User: The target is a bacterial protein containing an RNA-binding PUA-like domain of rRNA small subunit methyltransferase F: MPGGSSLPTFASEAERREILDYFSHRFGIPEKAFEGFCFLKGGRKVWVVRDHPELERILQDMRVESAGIPLLRTKASGWKPTTAGLQFFGHHATRNVVELGEEDLAAFLGGKTLKVPSFLEPGFAVIRRRGKILGCAVYGKGRLRSQIPRKRREPFIPA

The starting design is a 64-residue minibinder: MSFFEDDEAFERVTEQVKKDIPDLSDETIRKLLFAMGKARMRDRKGEVIEVNLPDELVRAFLNQ

Predicted starting complex, target first:
Amino acid sequence: MPGGSSLPTFASEAERREILDYFSHRFGIPEKAFEGFCFLKGGRKVWVVRDHPELERILQDMRVESAGIPLLRTKASGWKPTTAGLQFFGHHATRNVVELGEEDLAAFLGGKTLKVPSFLEPGFAVIRRRGKILGCAVYGKGRLRSQIPRKRREPFIPA
Amino acid sequence: MSFFEDDEAFERVTEQVKKDIPDLSDETIRKLLFAMGKARMRDRKGEVIEVNLPDELVRAFLNQ
């Protein structure tokens, strides 16, 4: 087990390129969507934070364990985008996006697997409903399953 | 712009950071806290400092 605190540090230029390429290639989110932001890496996580000239100073002089919006988590199979990150940046997405109809919304938010068309590439998808990004899902073998944490689903659940 | 529900907590965090980085102005510290939006950090004594601006405010600031 890792020794606990892997304090976030700025992603290198190469790491930033990899992150930008991931979102561009997987979701069609343009690099321009991330202008004015920088990425922090620590442990198995990537965060996105608004750039500021003194940000490095606070990271150095305080023990900053996390900062900004969680964006990616590292899994054995590669990167997994977070629901929070997609909620902030996913409105730019043009690939691997699913628009949920009303009849599927409750089932999906309840955690049920949906049977969907095979136009998606296997892997993570952005879920959208009426112009709002609900979050992340995983698609494979014609099925779509929610990756949205329960507390982030609550705003979208009908009363 | 108003942050009244969190003003006392926000000012307390600003004061805690100021103790550890006294040469940054209060205004700069506040801007940094907004740039992070949400953060967990520790001061030099190891005490936890949490910044947890409402998602609505974080989105507004990040989209400036």

Where does it sit?

Expert: Its strand pairs with the target's strand around E65 and S66. Its second helix and the preceding loop cover the target's H52 to M62, and its third helix meets the target's F37, R50, I69 and F88. All structures and outcomes here are computed, not measured.

User: The binder's K38, in the strand, makes a backbone hydrogen bond with the target's G68, and N63, in the third helix, grazes the target's R50. Would K38L/N63E make a stronger or weaker binder in the prediction?

Expert: Far weaker, by prediction. The model finds no reliable placement for the binder, so contacts cannot show which substitution matters.

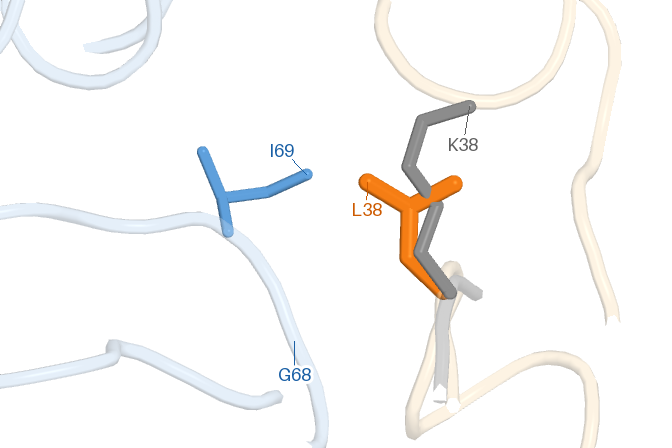
K38L beside the target's G68 and I69, with the old side chain gray, the new one orange and target residues blue. In every panel, a dashed line is a polar contact in that particular model; some don't hold up in repeat predictions, and the text doesn't count them.

User: The binder's L32, in the second helix, touches the target's H52, E54 and L55, while L62, in the third, touches F37, R50, I69 and F88. How does L32W/L62F rank against the start?

Expert: The start is predicted to bind far more strongly. The binder's F62 adds the target's F89, but W32 trades H52 and E54 for I58, and the binder's D23 loses its salt bridge to the target's R57. Tryptophan may crowd that region, though neither substitution is isolated.

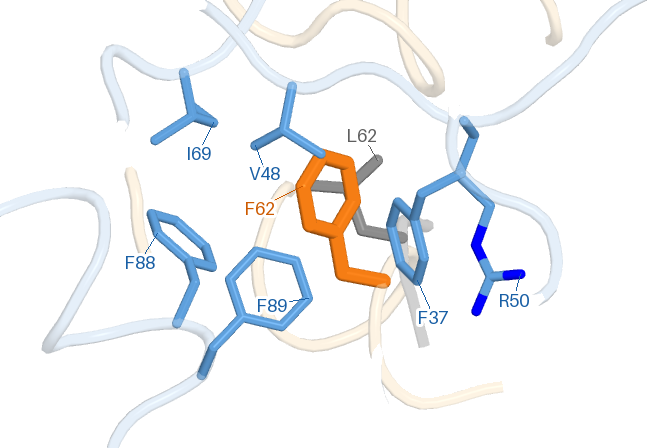
L62F with the target's F37, R50, I69, F88 and F89.

User: The binder's K31, in the second helix, and D43, in the strand, only brush the target's H52 and M62, respectively. How would K31H/D43T fare?

Expert: Likely better, so both carry forward. The new residues remain peripheral, although the binder's V17 now reaches the target's M62. The contacts offer no clear explanation.

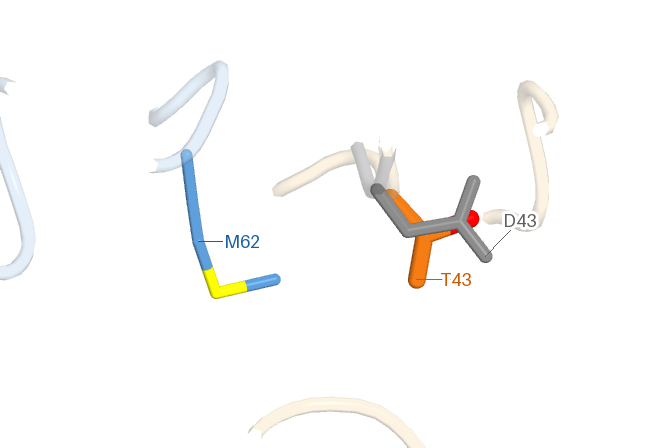
D43T near the target's M62.

User: The binder's H31 grazes the target's H52, and F61, in the third helix, rests on R50. Would H31N/F61Y be expected to raise or lower binding relative to the best design so far?

Expert: Neither, most likely. Both new residues make only glancing contact, suggesting that these positions contribute little.

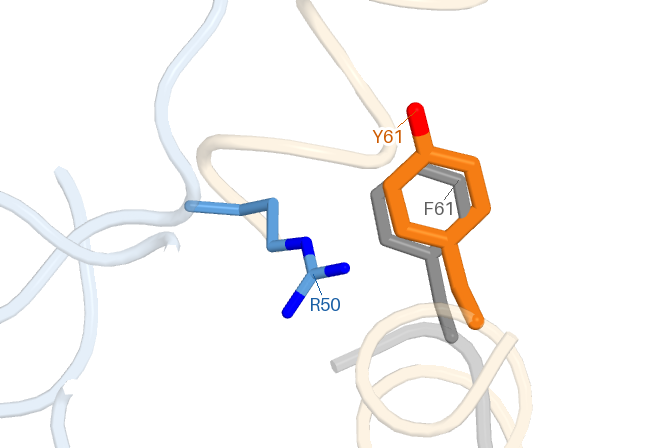
F61Y beside the target's R50.

User: The binder's V58, in the third helix, lies against the target's I69 and F88. Is predicted binding better with V58I?

Expert: Yes, it is predicted to be, and V58I is kept. Isoleucine has the same partners, and its extra carbon probably fills this hydrophobic patch more snugly.

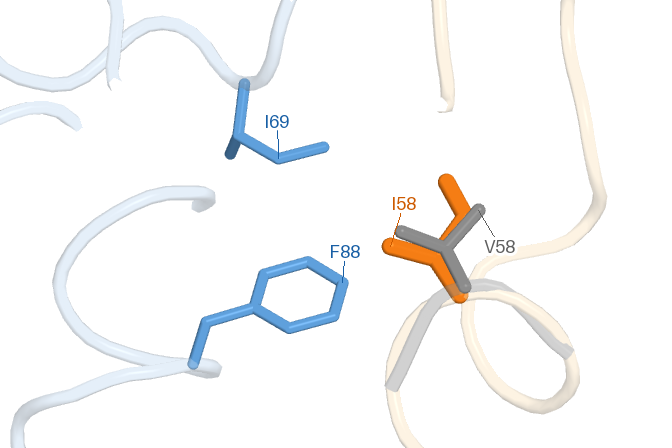
V58I with the target's I69 and F88.

User: The binder's H31 still skims the target's H52, and L32 contacts H52, E54, L55 and I58. Does H31N/L32M weaken or strengthen modelled binding?

Expert: It weakens predicted binding. The partners stay the same, but the binder's M41 leaves the target's I58. Since H31N was tolerated alongside F61Y, the flexible methionine is the likelier cause.

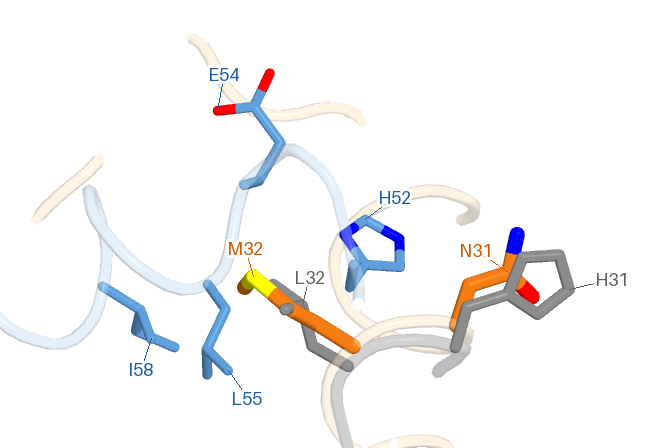
H31N/L32M with the target's H52, E54, L55 and I58.

User: The binder's M41, in the strand, nestles against the target's I58, M62 and V64. Is the prediction stronger or weaker with M41W?

Expert: Much weaker, as modelled. Tryptophan loses the target's I58, and the neighboring binder R40 loses a hydrogen bond to S66. The ring is probably too bulky and disturbs the strand pairing.

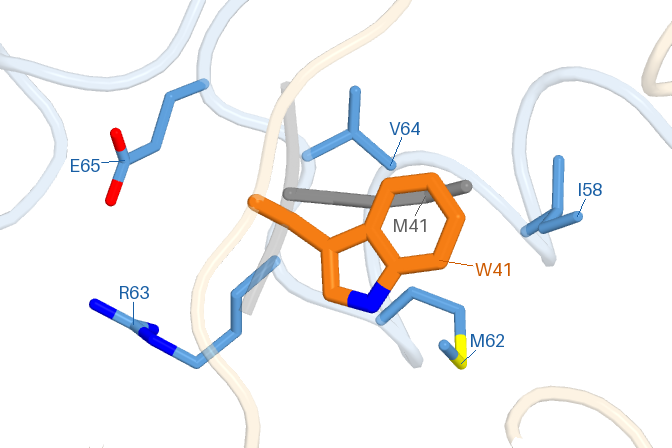
M41W with the target's I58, M62, V64 and E65.

User: In the binder's third helix, D55 and R59 touch the target's F88, and D55 forms a salt bridge with R152. Which ranks higher, D55I/R59L or the best design so far?

Expert: The best design so far, by prediction. Both new residues touch the target's F88, but the salt bridge is gone. Whether that loss or the greasier surface matters is unresolved.

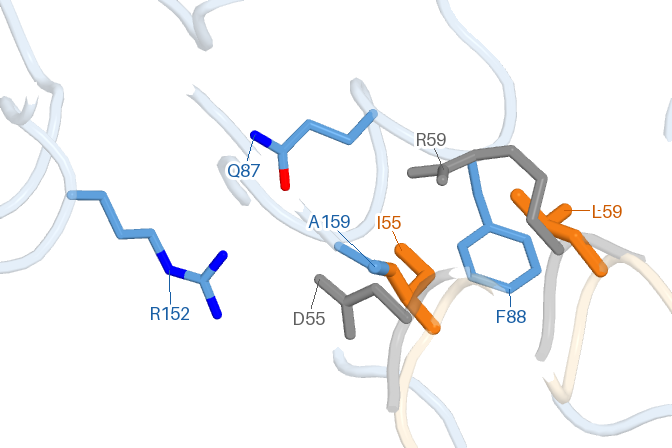
D55I/R59L near the target's F88 and R152.

User: The binder's L62 sits against the target's F37 and F88, and its backbone hydrogen-bonds to R50. How would L62K fare?

Expert: Likely on par. Lysine only grazes the target's R50, but the binder's M36 and I58 gain contacts elsewhere, which may compensate.

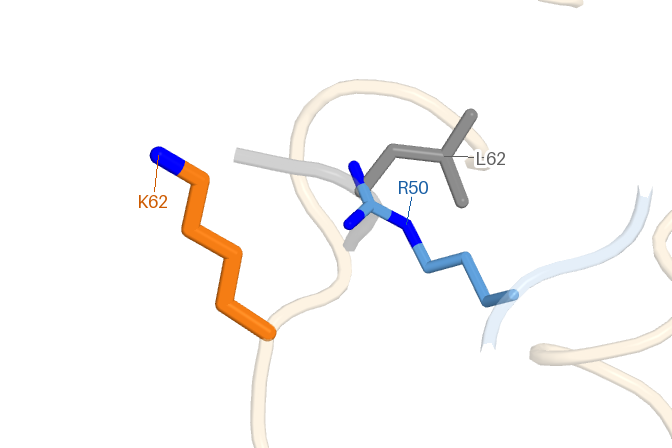
L62K near the target's R50, with the old binder overlaid on the new pose.

User: The binder's L24, in the loop, leans on the target's E54. Would L24K be expected to raise or lower binding?

Expert: It is predicted to lower it. Lysine forms a salt bridge with the target's E54 but also approaches the positive R57, and the binder's I21 loses the target's I58 and M62. Repulsion and lost packing may outweigh the new pairing.

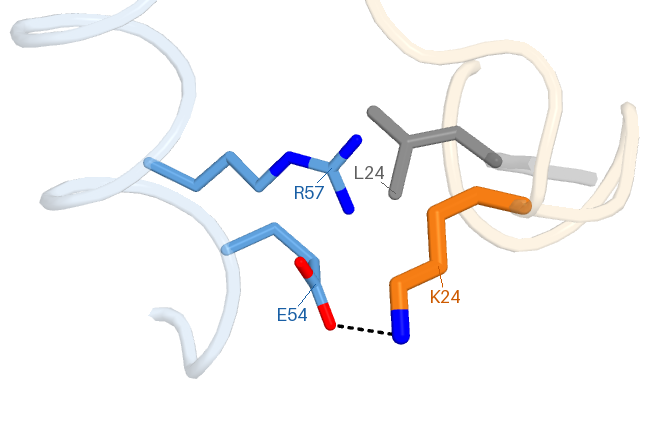
L24K with the target's E54 and R57.

User: In that loop, the binder's I21 touches the target's R57, I58, D61 and M62. Is computed binding better with I21L?

Expert: No, it is predicted to be about the same. Leucine loses the target's M62, but the binder's D20 picks it up, so the similar side chain seems to suffice.

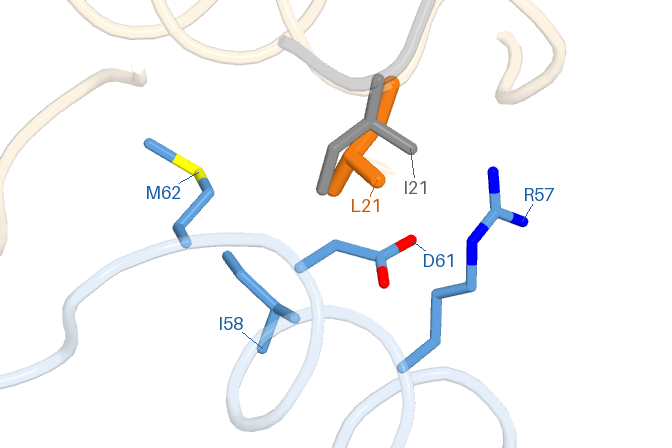
I21L with the target's R57, I58, D61 and M62.

User: The binder's D20, in the first helix, skims the target's D61 and M62, while A39, in the strand, contacts A67. Is D20S/A39L expected to weaken or strengthen binding?

Expert: Neither; predicted binding holds steady. The binder's S20 stays marginal, and L39 touches the target's V64 instead. Small gains and losses nearby seem to cancel.

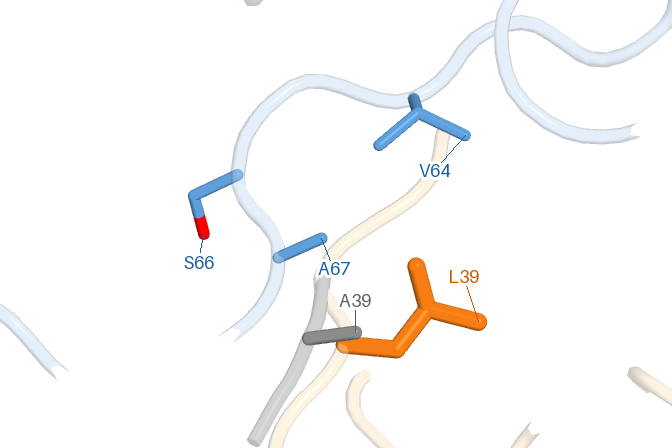
A39L with the target's V64, S66 and A67.

User: The binder's R40 pairs through its backbone with the target's E65 and S66, and forms a salt bridge with E65. Is the modelled binding stronger or weaker with R40H?

Expert: Comparable, by prediction. Histidine keeps the backbone bonds and replaces the salt bridge with a hydrogen bond, suggesting that the pairing matters more than the charge.

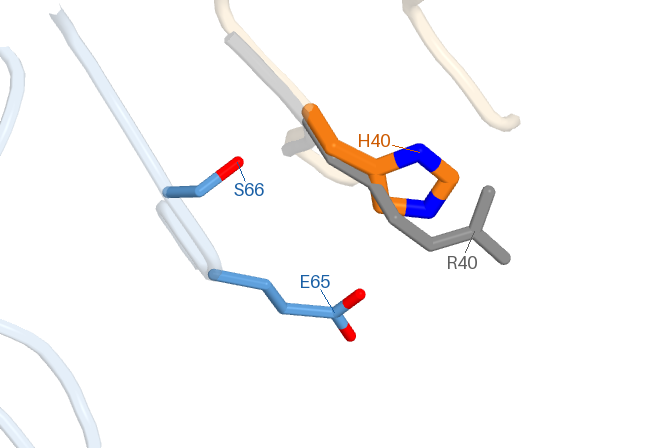
R40H with the target's E65 and S66.

User: Back at the binder's L62, which touches the target's F37, F88 and R50, how does L62W rank?

Expert: The variant appears stronger in the prediction and becomes the best design so far. Tryptophan keeps the backbone bond to the target's R50 and contacts F37, V48, V49, R50, I69, F88 and F89. Its broad ring probably fills a largely hydrophobic pocket that leucine only partly occupies.

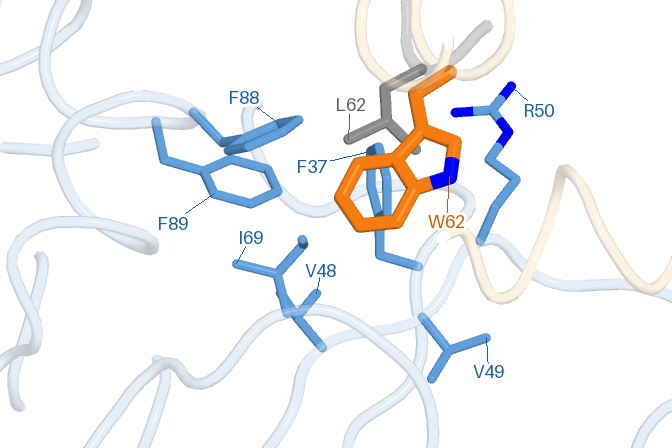
L62W among the target's F37, V48, V49, R50, I69, F88 and F89.

User: The binder's R40 bonds with the target's E65 and S66, and M41 touches I58 and V64. How would R40N/M41I fare?

Expert: Likely about as well. Asparagine keeps the backbone pairing and adds a hydrogen bond to the target's S66, while isoleucine shifts to M62. A modest hydrophobic side chain seems adequate there.

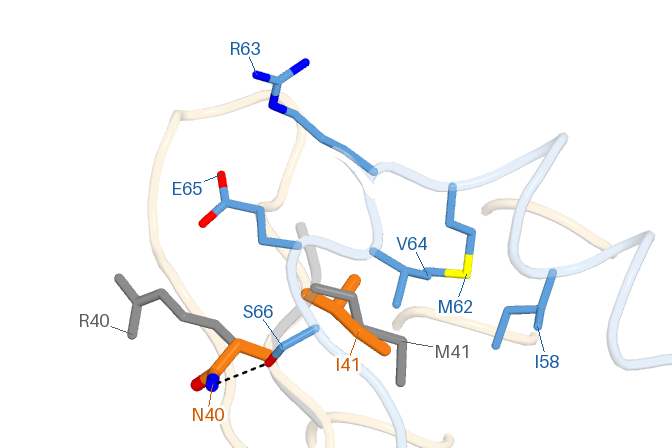
R40N/M41I with the target's I58, M62, V64, E65 and S66.

User: The binder's L24 touches the target's E54, and W62 occupies the pocket by F37 and F88. Would L24G/W62D be predicted to raise or lower binding?

Expert: It is expected to lower it greatly. Neither new residue holds a steady contact, and the binder's A35 loses its backbone bond to the target's R50. Emptying the pocket and loosening the loop could both contribute.

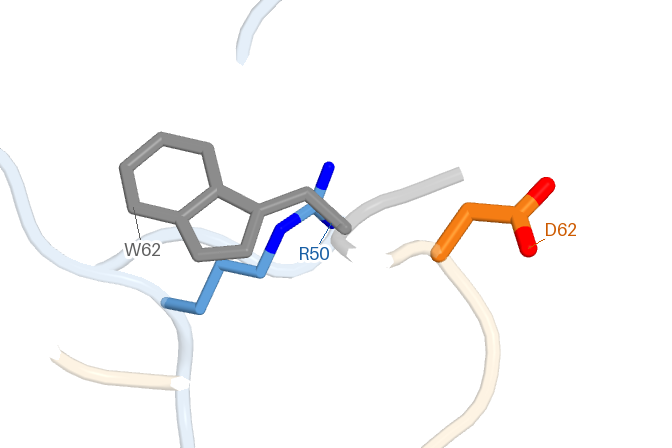
W62D with the target's R50, the old binder overlaid on the new pose.

User: The binder's D55 touches the target's F88 and pairs with R152. Is binding expected to be better with D55S?

Expert: No, predicted binding is about the same. Serine still touches the target's F88 without the salt bridge, so losing that bridge probably does not explain the D55I/R59L result by itself.

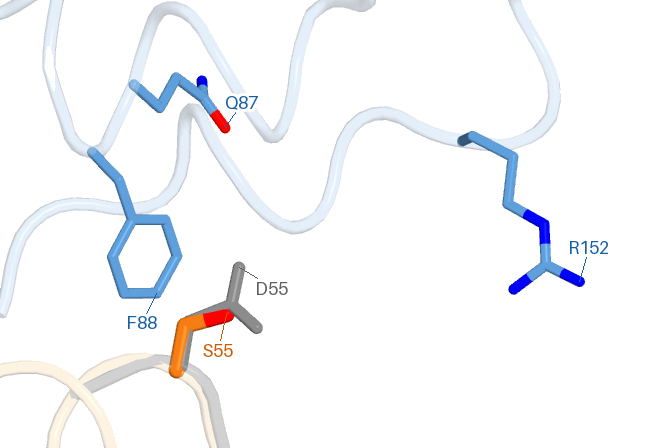
D55S near the target's Q87, F88 and R152.

User: Which design is best overall, and what does this target want?

Expert: The best carries K31H/D43T/V58I/L62W and is predicted to bind far better than the start, with a confidently modelled interface: MSFFEDDEAFERVTEQVKKDIPDLSDETIRHLLFAMGKARMRTRKGEVIEVNLPDELIRAFWNQ

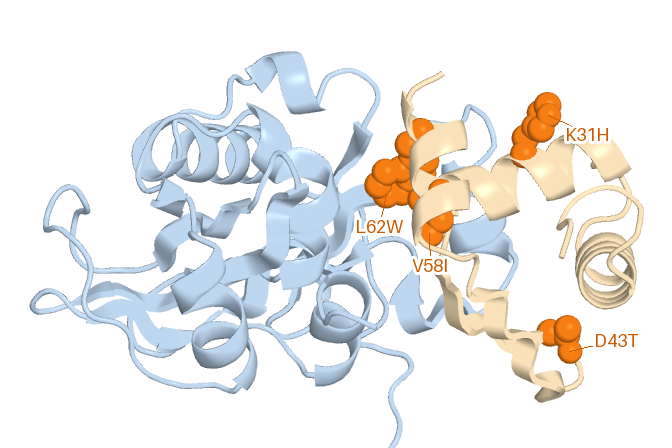
The final complex, target pale blue and binder pale orange, with side chains that differ from the start as orange spheres.

The predictions favor hydrophobic packing around the target's F88, with tryptophan at binder position 62 and isoleucine at 58. They favor keeping leucine at binder positions 24 and 32, an aliphatic residue at 21, and a medium-sized hydrophobic one at 41. The binder's H31 and T43 help as a pair, for unclear reasons. The backbone pairing with the target's E65, S66 and G68 is worth preserving, while the salt bridges from binder positions 40 and 55 look dispensable.

They disfavor tryptophan at binder position 41 and lysine at 24. K38L/N63E, L32W/L62F and L24G/W62D are also best avoided, as, less strongly, are H31N/L32M and D55I/R59L, though no single substitution in those pairs can be blamed with certainty.